Mutating a nanobody against DNA methylase

Target, DNA methylase: MTGRVLDLFSCAGGAAMGYHYAGFAVDGCDIAERPRYPFAYHRGDALEYLAHLITTGAIERYSLVHASPPCQAGCALTVGTNASQGWGGIHTDLVAATRTLLDATGLPYVIEQPNGRARIRKDLSLCGEMFGLGVLRHRNFELGRWATAQPPHPRHRGYVRGHRHGVRRDGPYVAAYGNGGGKATVPEMQHAMGITWTDVREELTEAIPPAYTRFIGNAFLTARQEVFA

Starting nanobody: EVQLVESGGGLVQPGGSLRLSCAASGFLLDVLSMSWVRQAPGKGLEWIGTIALNDITNYNPSLKSLVTISRDNSKNTLYLQMNSLRAEDTATYYCAASFRFIGSFDLDGMAYWGQGTTVTVSS

Computed backbone of the complex, before any changes:
Amino acid sequence: MTGRVLDLFSCAGGAAMGYHYAGFAVDGCDIAERPRYPFAYHRGDALEYLAHLITTGAIERYSLVHASPPCQAGCALTVGTNASQGWGGIHTDLVAATRTLLDATGLPYVIEQPNGRARIRKDLSLCGEMFGLGVLRHRNFELGRWATAQPPHPRHRGYVRGHRHGVRRDGPYVAAYGNGGGKATVPEMQHAMGITWTDVREELTEAIPPAYTRFIGNAFLTARQEVFA
Amino acid sequence: EVQLVESGGGLVQPGGSLRLSCAASGFLLDVLSMSWVRQAPGKGLEWIGTIALNDITNYNPSLKSLVTISRDNSKNTLYLQMNSLRAEDTATYYCAASFRFIGSFDLDGMAYWGQGTTVTVSS
Repeated sequence: MTGRVLDLFSCAGGAAMGYHYAGFAVDGCDIAERPRYPFAYHRGDALEYLAHLITTGAIERYSLVHASPPCQAGCALTVGTNASQGWGGIHTDLVAATRTLLDATGLPYVIEQPNGRARIRKDLSLCGEMFGLGVLRHRNFELGRWATAQPPHPRHRGYVRGHRHGVRRDGPYVAAYGNGGGKATVPEMQHAMGITWTDVREELTEAIPPAYTRFIGNAFLTARQEVFA
Repeated sequence: EVQLVESGGGLVQPGGSLRLSCAASGFLLDVLSMSWVRQAPGKGLEWIGTIALNDITNYNPSLKSLVTISRDNSKNTLYLQMNSLRAEDTATYYCAASFRFIGSFDLDGMAYWGQGTTVTVSS
């Protein structure tokens, strides 16, 4: 029995599709309308939704919770007063808040962050080369209440395609950057990422390849079987 | 079912101190934002302060030097410590809970309210 995954801060569902390929049912939640999200979807604040699910007991229907909170500075906690509304006035660590609620679920979880100064444990690190993809897209994952072995990181085959300082660089990887960087076409990004259900550039640049969460989903199923002897 | 029950109210002399308690049941109080709110006789609701995830605490600026909010997760209980009490602090004191952890909200956004406990500051 594979189970059901809750996909918090879901964007357009790159992570969700990978869990689906691993055989999970998936429910998503994001603050924005996501009309291209391919599964059951709740529009709302992910932490408010998670707190509601915990309080009502509805969280018990999930086997695994995946969360990809933004790591941007300037998220503010504002309660009871309008005078403290500025992004620079109060800083809340969304990753820490997400972990606190995930711990309260009592369920296994995954926290996903981009490579860099992430405020998570690096229990697992993945890149596109590990799956033969046309993107590198390094990501780190914190695993709560379960573990899996880190697969080897292969050497990169070359450069990301594009121009830097007036010099053209060829290579096997497409540039899947944000809207301002527009170095790859939408079809190129779709192919390299394995994401076909959206043609919106912003959604592609924010997503992770489904290959990553297919791997994670399968690793979780293996780890769960080893616990249920 | 979720319940919030305040206690610790009563008569206190001006300049005195008092600690109010709010016992929570039906949920773990550390997974919600918890607030203290008061209502003086004939007045509207006045927000005192809120304790949210990871004990991030914010207070009404006019009361900040006089009050401290804390919680004891092992007893599932929220506290309000009030010092240097004045006659104008006479009110019914409520605890309230919200699912909201970030962004803005107002008192209309509280999901659960207690019944209140009355504090009278009088010589």

All structures and binding changes here are computed predictions, not measurements.

1. Problem: How do I56L, F99S and Y112T in the binder affect the bound state? Solution: It is predicted to be greatly destabilised, so the start remains the incumbent. Originally, binder F99 lies against target E48, A51 and H52, binder I56 meets target T92, and binder Y112 grazes target T55. The variant cannot be placed reliably. Losing the ring at 99 is a plausible cause, though this step does not isolate it.

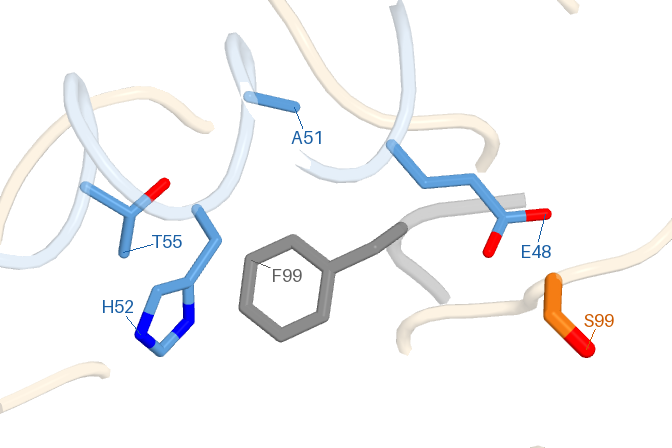
F99S laid onto the earlier pose, with the old side chain gray, the new one orange, and target E48, A51, H52 and T55 blue. Here and below, any dashes link polar atoms that lie close in one sampled model; the text follows the consensus of the predictions, so the two can differ.

2. Problem: Do V31W, N58L and F99E compromise binding? Solution: Yes, severely in the prediction, and they are dropped. In the incumbent, binder V31 rests on target L101, while binder N58 only brushes the target. No dependable pose emerges for the variant. Tryptophan may crowd the valine's site, and glutamate at 99 may repel target E48.

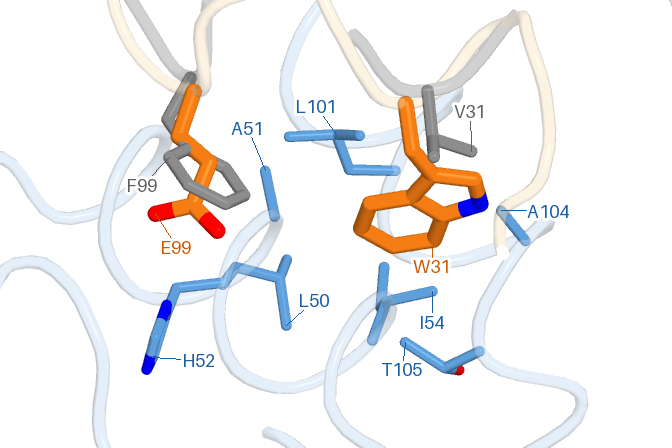
V31W and F99E laid onto the earlier pose, near target A51, H52, I54 and L101.

3. Problem: Do F27W and L53I sacrifice binding strength? Solution: Yes, much predicted strength is lost, and the incumbent stays. Binder F27 had skimmed target T55, and binder L53 had fitted against target A97 and L101. The new arrangement is uncertain. Isoleucine branches nearer the backbone and may fit that helix poorly, but the bulkier tryptophan could also be responsible.

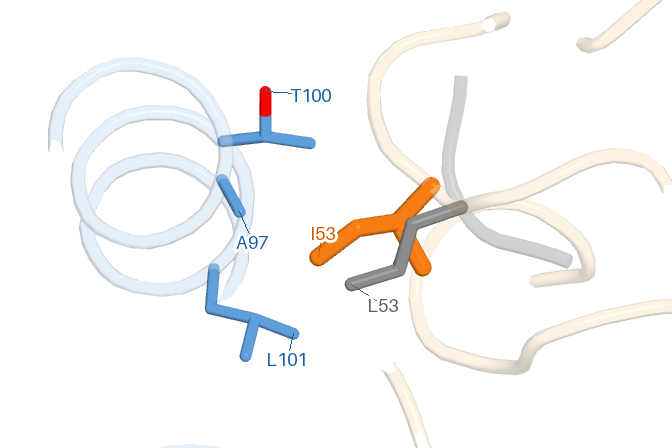
L53I beside target A97, T100 and L101.

4. Problem: Is F27L worth synthesizing for tighter binding? Solution: Probably not; predicted binding is about the same, and F27 stays. Either side chain only just reaches target T55, suggesting that this CDR1 ring adds little. Binder S104 also loses contact with target T78, at no evident cost.

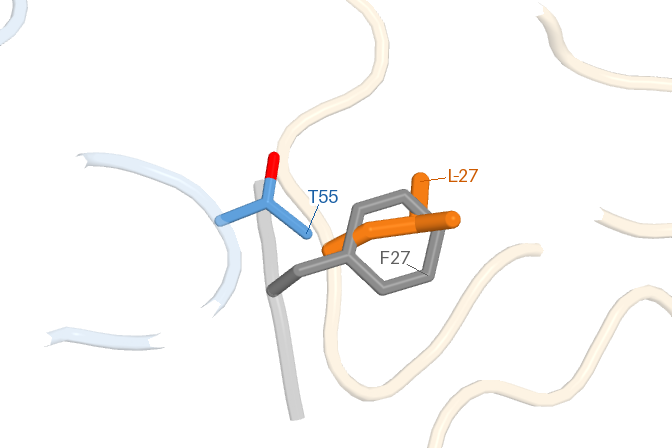
F27L beside target T55.

5. Problem: What about G103P with F105S: worth it? Solution: Probably, yes. A gain is predicted, and this becomes the incumbent. Binder G103 had made backbone hydrogen bonds with target A76 and T78, whereas proline, which has no amide hydrogen, merely grazes target W87. Serine gives up the packing of binder F105 against target V79. The pose shifts, bringing binder F101 onto target T92 and L94 and away from target A51, while binder W47 leaves target V79 and binder I102 leaves target L94. The reseated CDR3 may outweigh these losses, but neither mutation can be credited alone.

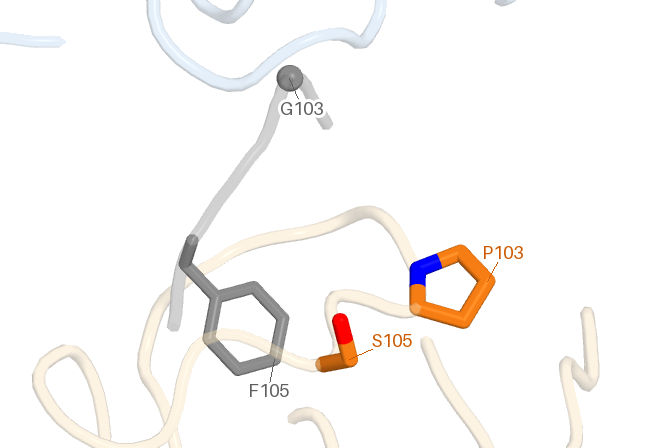
G103P and F105S, with the old binder laid onto the new pose.

6. Problem: How would you characterise the impact of R100S on the bound state? Solution: It is essentially unaltered in the prediction, and R100 is retained. The arginine lies against target E48, which serine hardly reaches. Despite the opposite charges, the original pairing seems to contribute little.

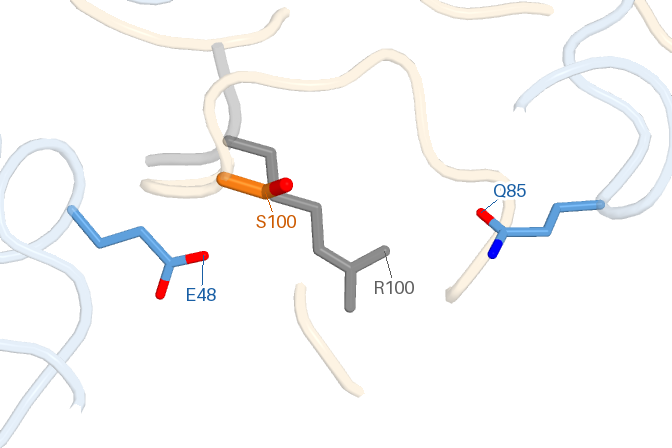
R100S near target E48 and Q85.

7. Problem: Does F101Y compromise binding? Solution: No, it is predicted to strengthen it, and is carried forward. Tyrosine keeps the ring's contacts with target L47, T92 and L94, and adds packing and a hydrogen bond with target D45. The hydroxyl probably helps by reaching a polar partner at the edge of a largely nonpolar patch.

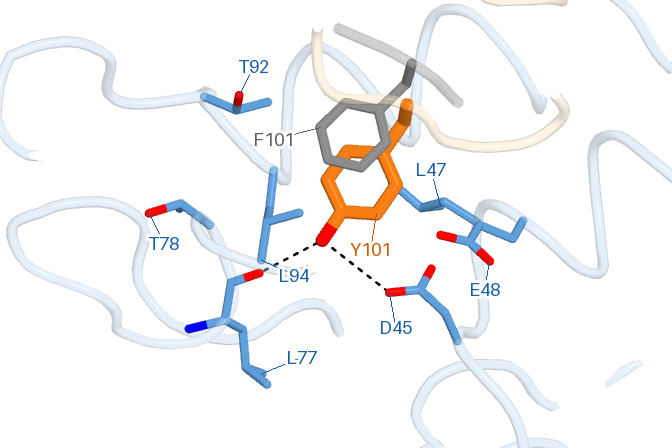
F101Y among target D45, L47, T92 and L94.

8. Problem: Does N54L sacrifice binding strength? Solution: No, modelled strength improves, and the mutation joins the incumbent. Asparagine had touched and hydrogen-bonded to target T100; leucine instead covers target A96 and A97. Burying these small nonpolar helix residues plausibly pays more than a hydrogen bond for which water competes.

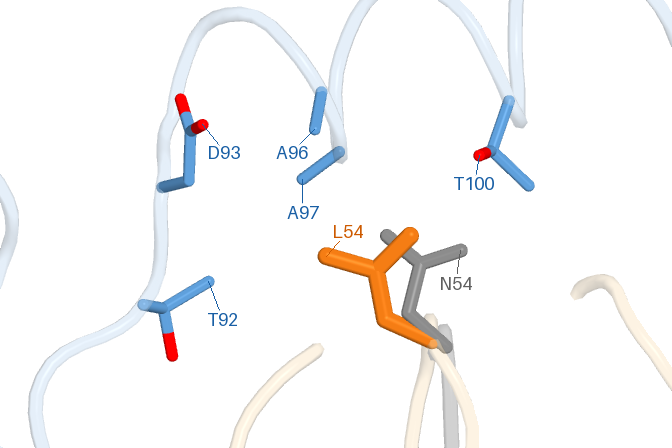
N54L near target A96, A97 and T100.

9. Problem: Is N58K worth making if the goal is tighter binding? Solution: Probably not; little change is expected, and it is not kept. Asparagine contacts target I90, and the longer lysine reaches target W87 as well. Extra contact here brings no clear benefit, perhaps because restraining a flexible side chain has its own cost.

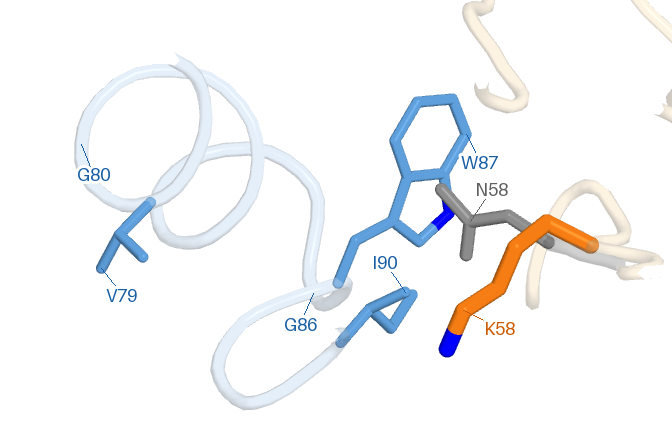
N58K near target V79, W87 and I90.

10. Problem: Would L32N be worthwhile for the binder? Solution: Probably not; binding is predicted to fall sharply, so L32 stays. The leucine only brushes target A51 and T55, and the variant has no trustworthy pose, so contacts do not explain the loss. Leucine may support the shape of the binding loops in a way that polar asparagine cannot.

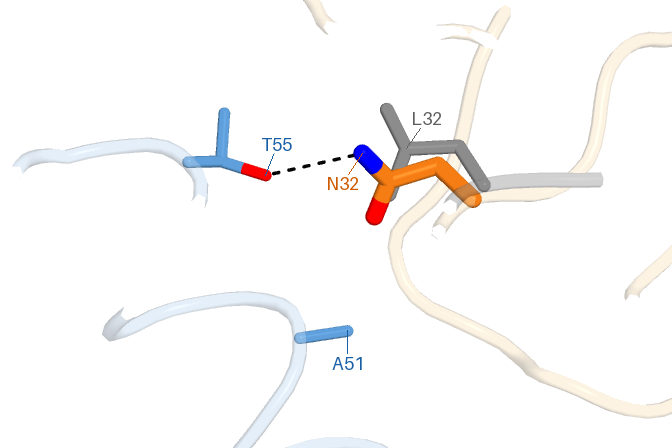
L32N near target A51 and T55.

11. Problem: What do F99Y, Y101I and S105D do to the bound state? Solution: Its computed stability hardly changes, and the incumbent stands. Tyrosine at 99 keeps target A51, H52 and T55 and adds target E48. Isoleucine at 101 holds only target L47, losing the hydrogen bond to target D45 and the ring's broader packing. Binder D105 and W47 both gain contact with target W87, while binder V31 and L53 lose some packing. Gains may be offsetting losses, so this does not show that Y101I alone is harmless.

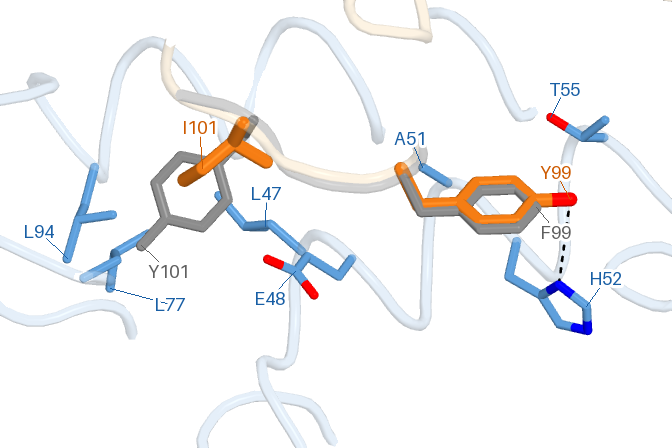
Y101I and F99Y near target L47, E48, A51, H52 and T55.

12. Problem: Do D30I, N58A and M110L compromise binding? Solution: No, predicted binding strengthens, and all three enter the incumbent. Binder D30 had no stable contact, whereas isoleucine settles against target T100. Alanine at 58 gives up target I90, and neither residue at 110 steadily touches the target. The new nonpolar contact is an attractive explanation, but the other mutations could act indirectly.

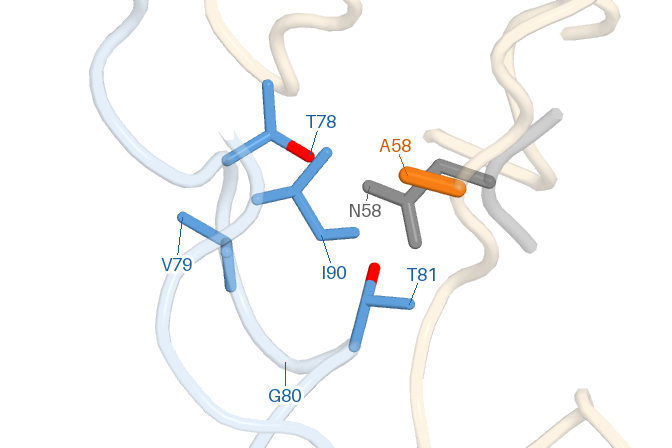
N58A near target V79, T81 and I90.

13. Problem: Does L54V sacrifice binding strength? Solution: Yes, predicted strength drops, and L54 is retained. Leucine spans target A96 and A97, but the shorter valine reaches only A96. Together with step 8, this suggests that the position needs reach as well as nonpolar character.

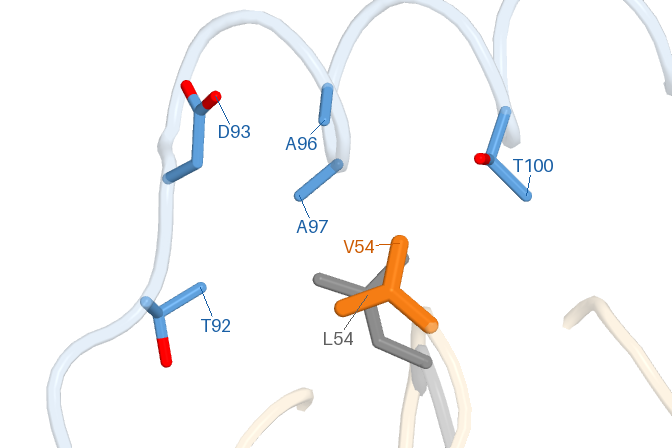
L54V beside target A96 and A97.

14. Problem: Is a variant with L54F, I56F and P103G worth synthesizing? Solution: No, it is expected to bind far worse, and is set aside. In the incumbent, binder L54 covers target A96 and A97, binder I56 meets target T92, and binder P103 skims target T78. How the variant sits is unresolved. The rings may overcrowd the CDR2 contacts, or glycine may loosen CDR3.

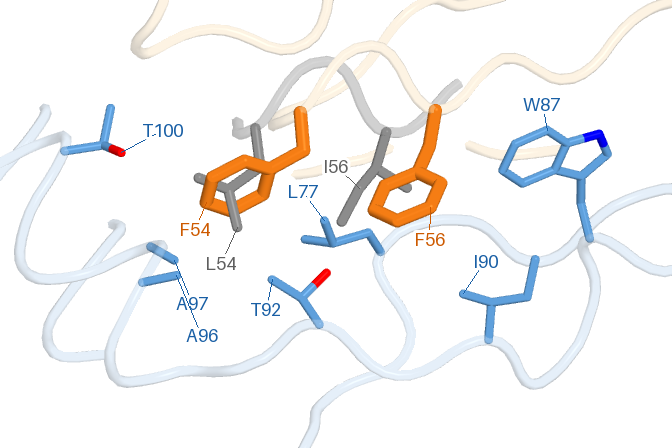
L54F and I56F near target T92, A96 and A97.

15. Problem: What about L54V, Y59P and F99N: worth it? Solution: Probably not; a large fall in binding is predicted, and none is kept. No convincing pose is found. L54V is already unfavourable alone, and F99N removes the ring lying on target A51, H52 and T55. Binder Y59 has no lasting target contact, but proline there could distort the backbone.

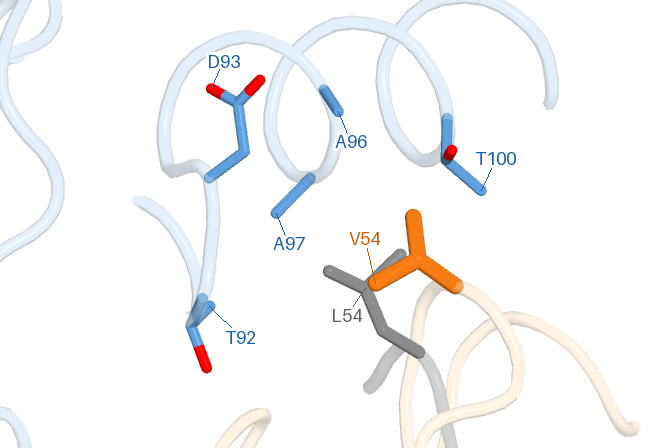
L54V near target D93, A96, A97 and T100.

16. Problem: How does L32T affect the bound state? Solution: It is predicted to be strongly destabilised, and the incumbent stays. Threonine still grazes target T55 but no longer target A51. The pose shifts: binder V31 leaves target A51, while binder F27 settles on target T55 and binder P103 on target W87. As in step 10, a smaller polar residue may fail to hold the loops in place.

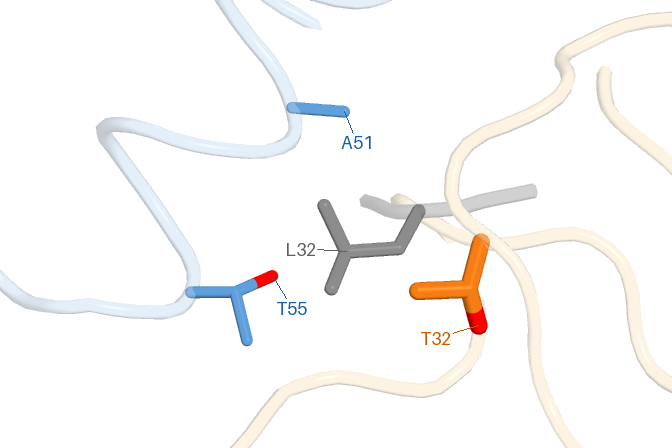
L32T near target A51 and T55.

The best design overall comes from step 12 and carries D30I, N54L, N58A, F101Y, G103P, F105S and M110L. It is predicted to bind far better than the start, with a confidently modelled interface.

Final nanobody: EVQLVESGGGLVQPGGSLRLSCAASGFLLIVLSMSWVRQAPGKGLEWIGTIALLDITAYNPSLKSLVTISRDNSKNTLYLQMNSLRAEDTATYYCAASFRYIPSSDLDGLAYWGQGTTVTVSS

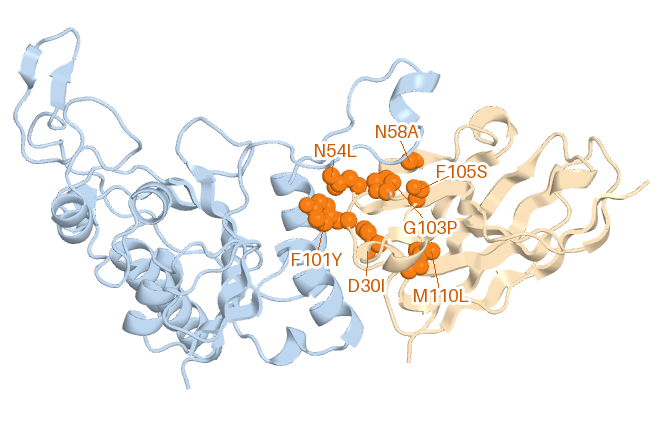
The final complex, with the target pale blue, the binder pale orange, and side chains that differ from the start as orange spheres.

The predictions favour mainly nonpolar cover for this target's helices. Aliphatic side chains supply much of it: binder I30 on target T100, binder V31 on target A51, I54 and L101, binder L53 on target A97, T100 and L101, and binder L54 on target A96 and A97. On the target's loops, binder I56, I102 and S105 meet target T92, C75 and V79 respectively.

In CDR3, they favour an aromatic ring at 99 against target A51, H52 and T55, and a tyrosine at 101 that packs around target L47 and L94 while hydrogen-bonding to target D45. Proline at 103 and serine at 105 are favoured as a pair, and binder positions 27, 58 and 100 tolerate some change.

They argue against polar replacements for binder L32, however slight its contacts, and against shortening binder L54. Small or polar residues at 99, bulky rings at 31, 54 or 56, and F27W with L53I also look risky, though that evidence comes only from combined mutations.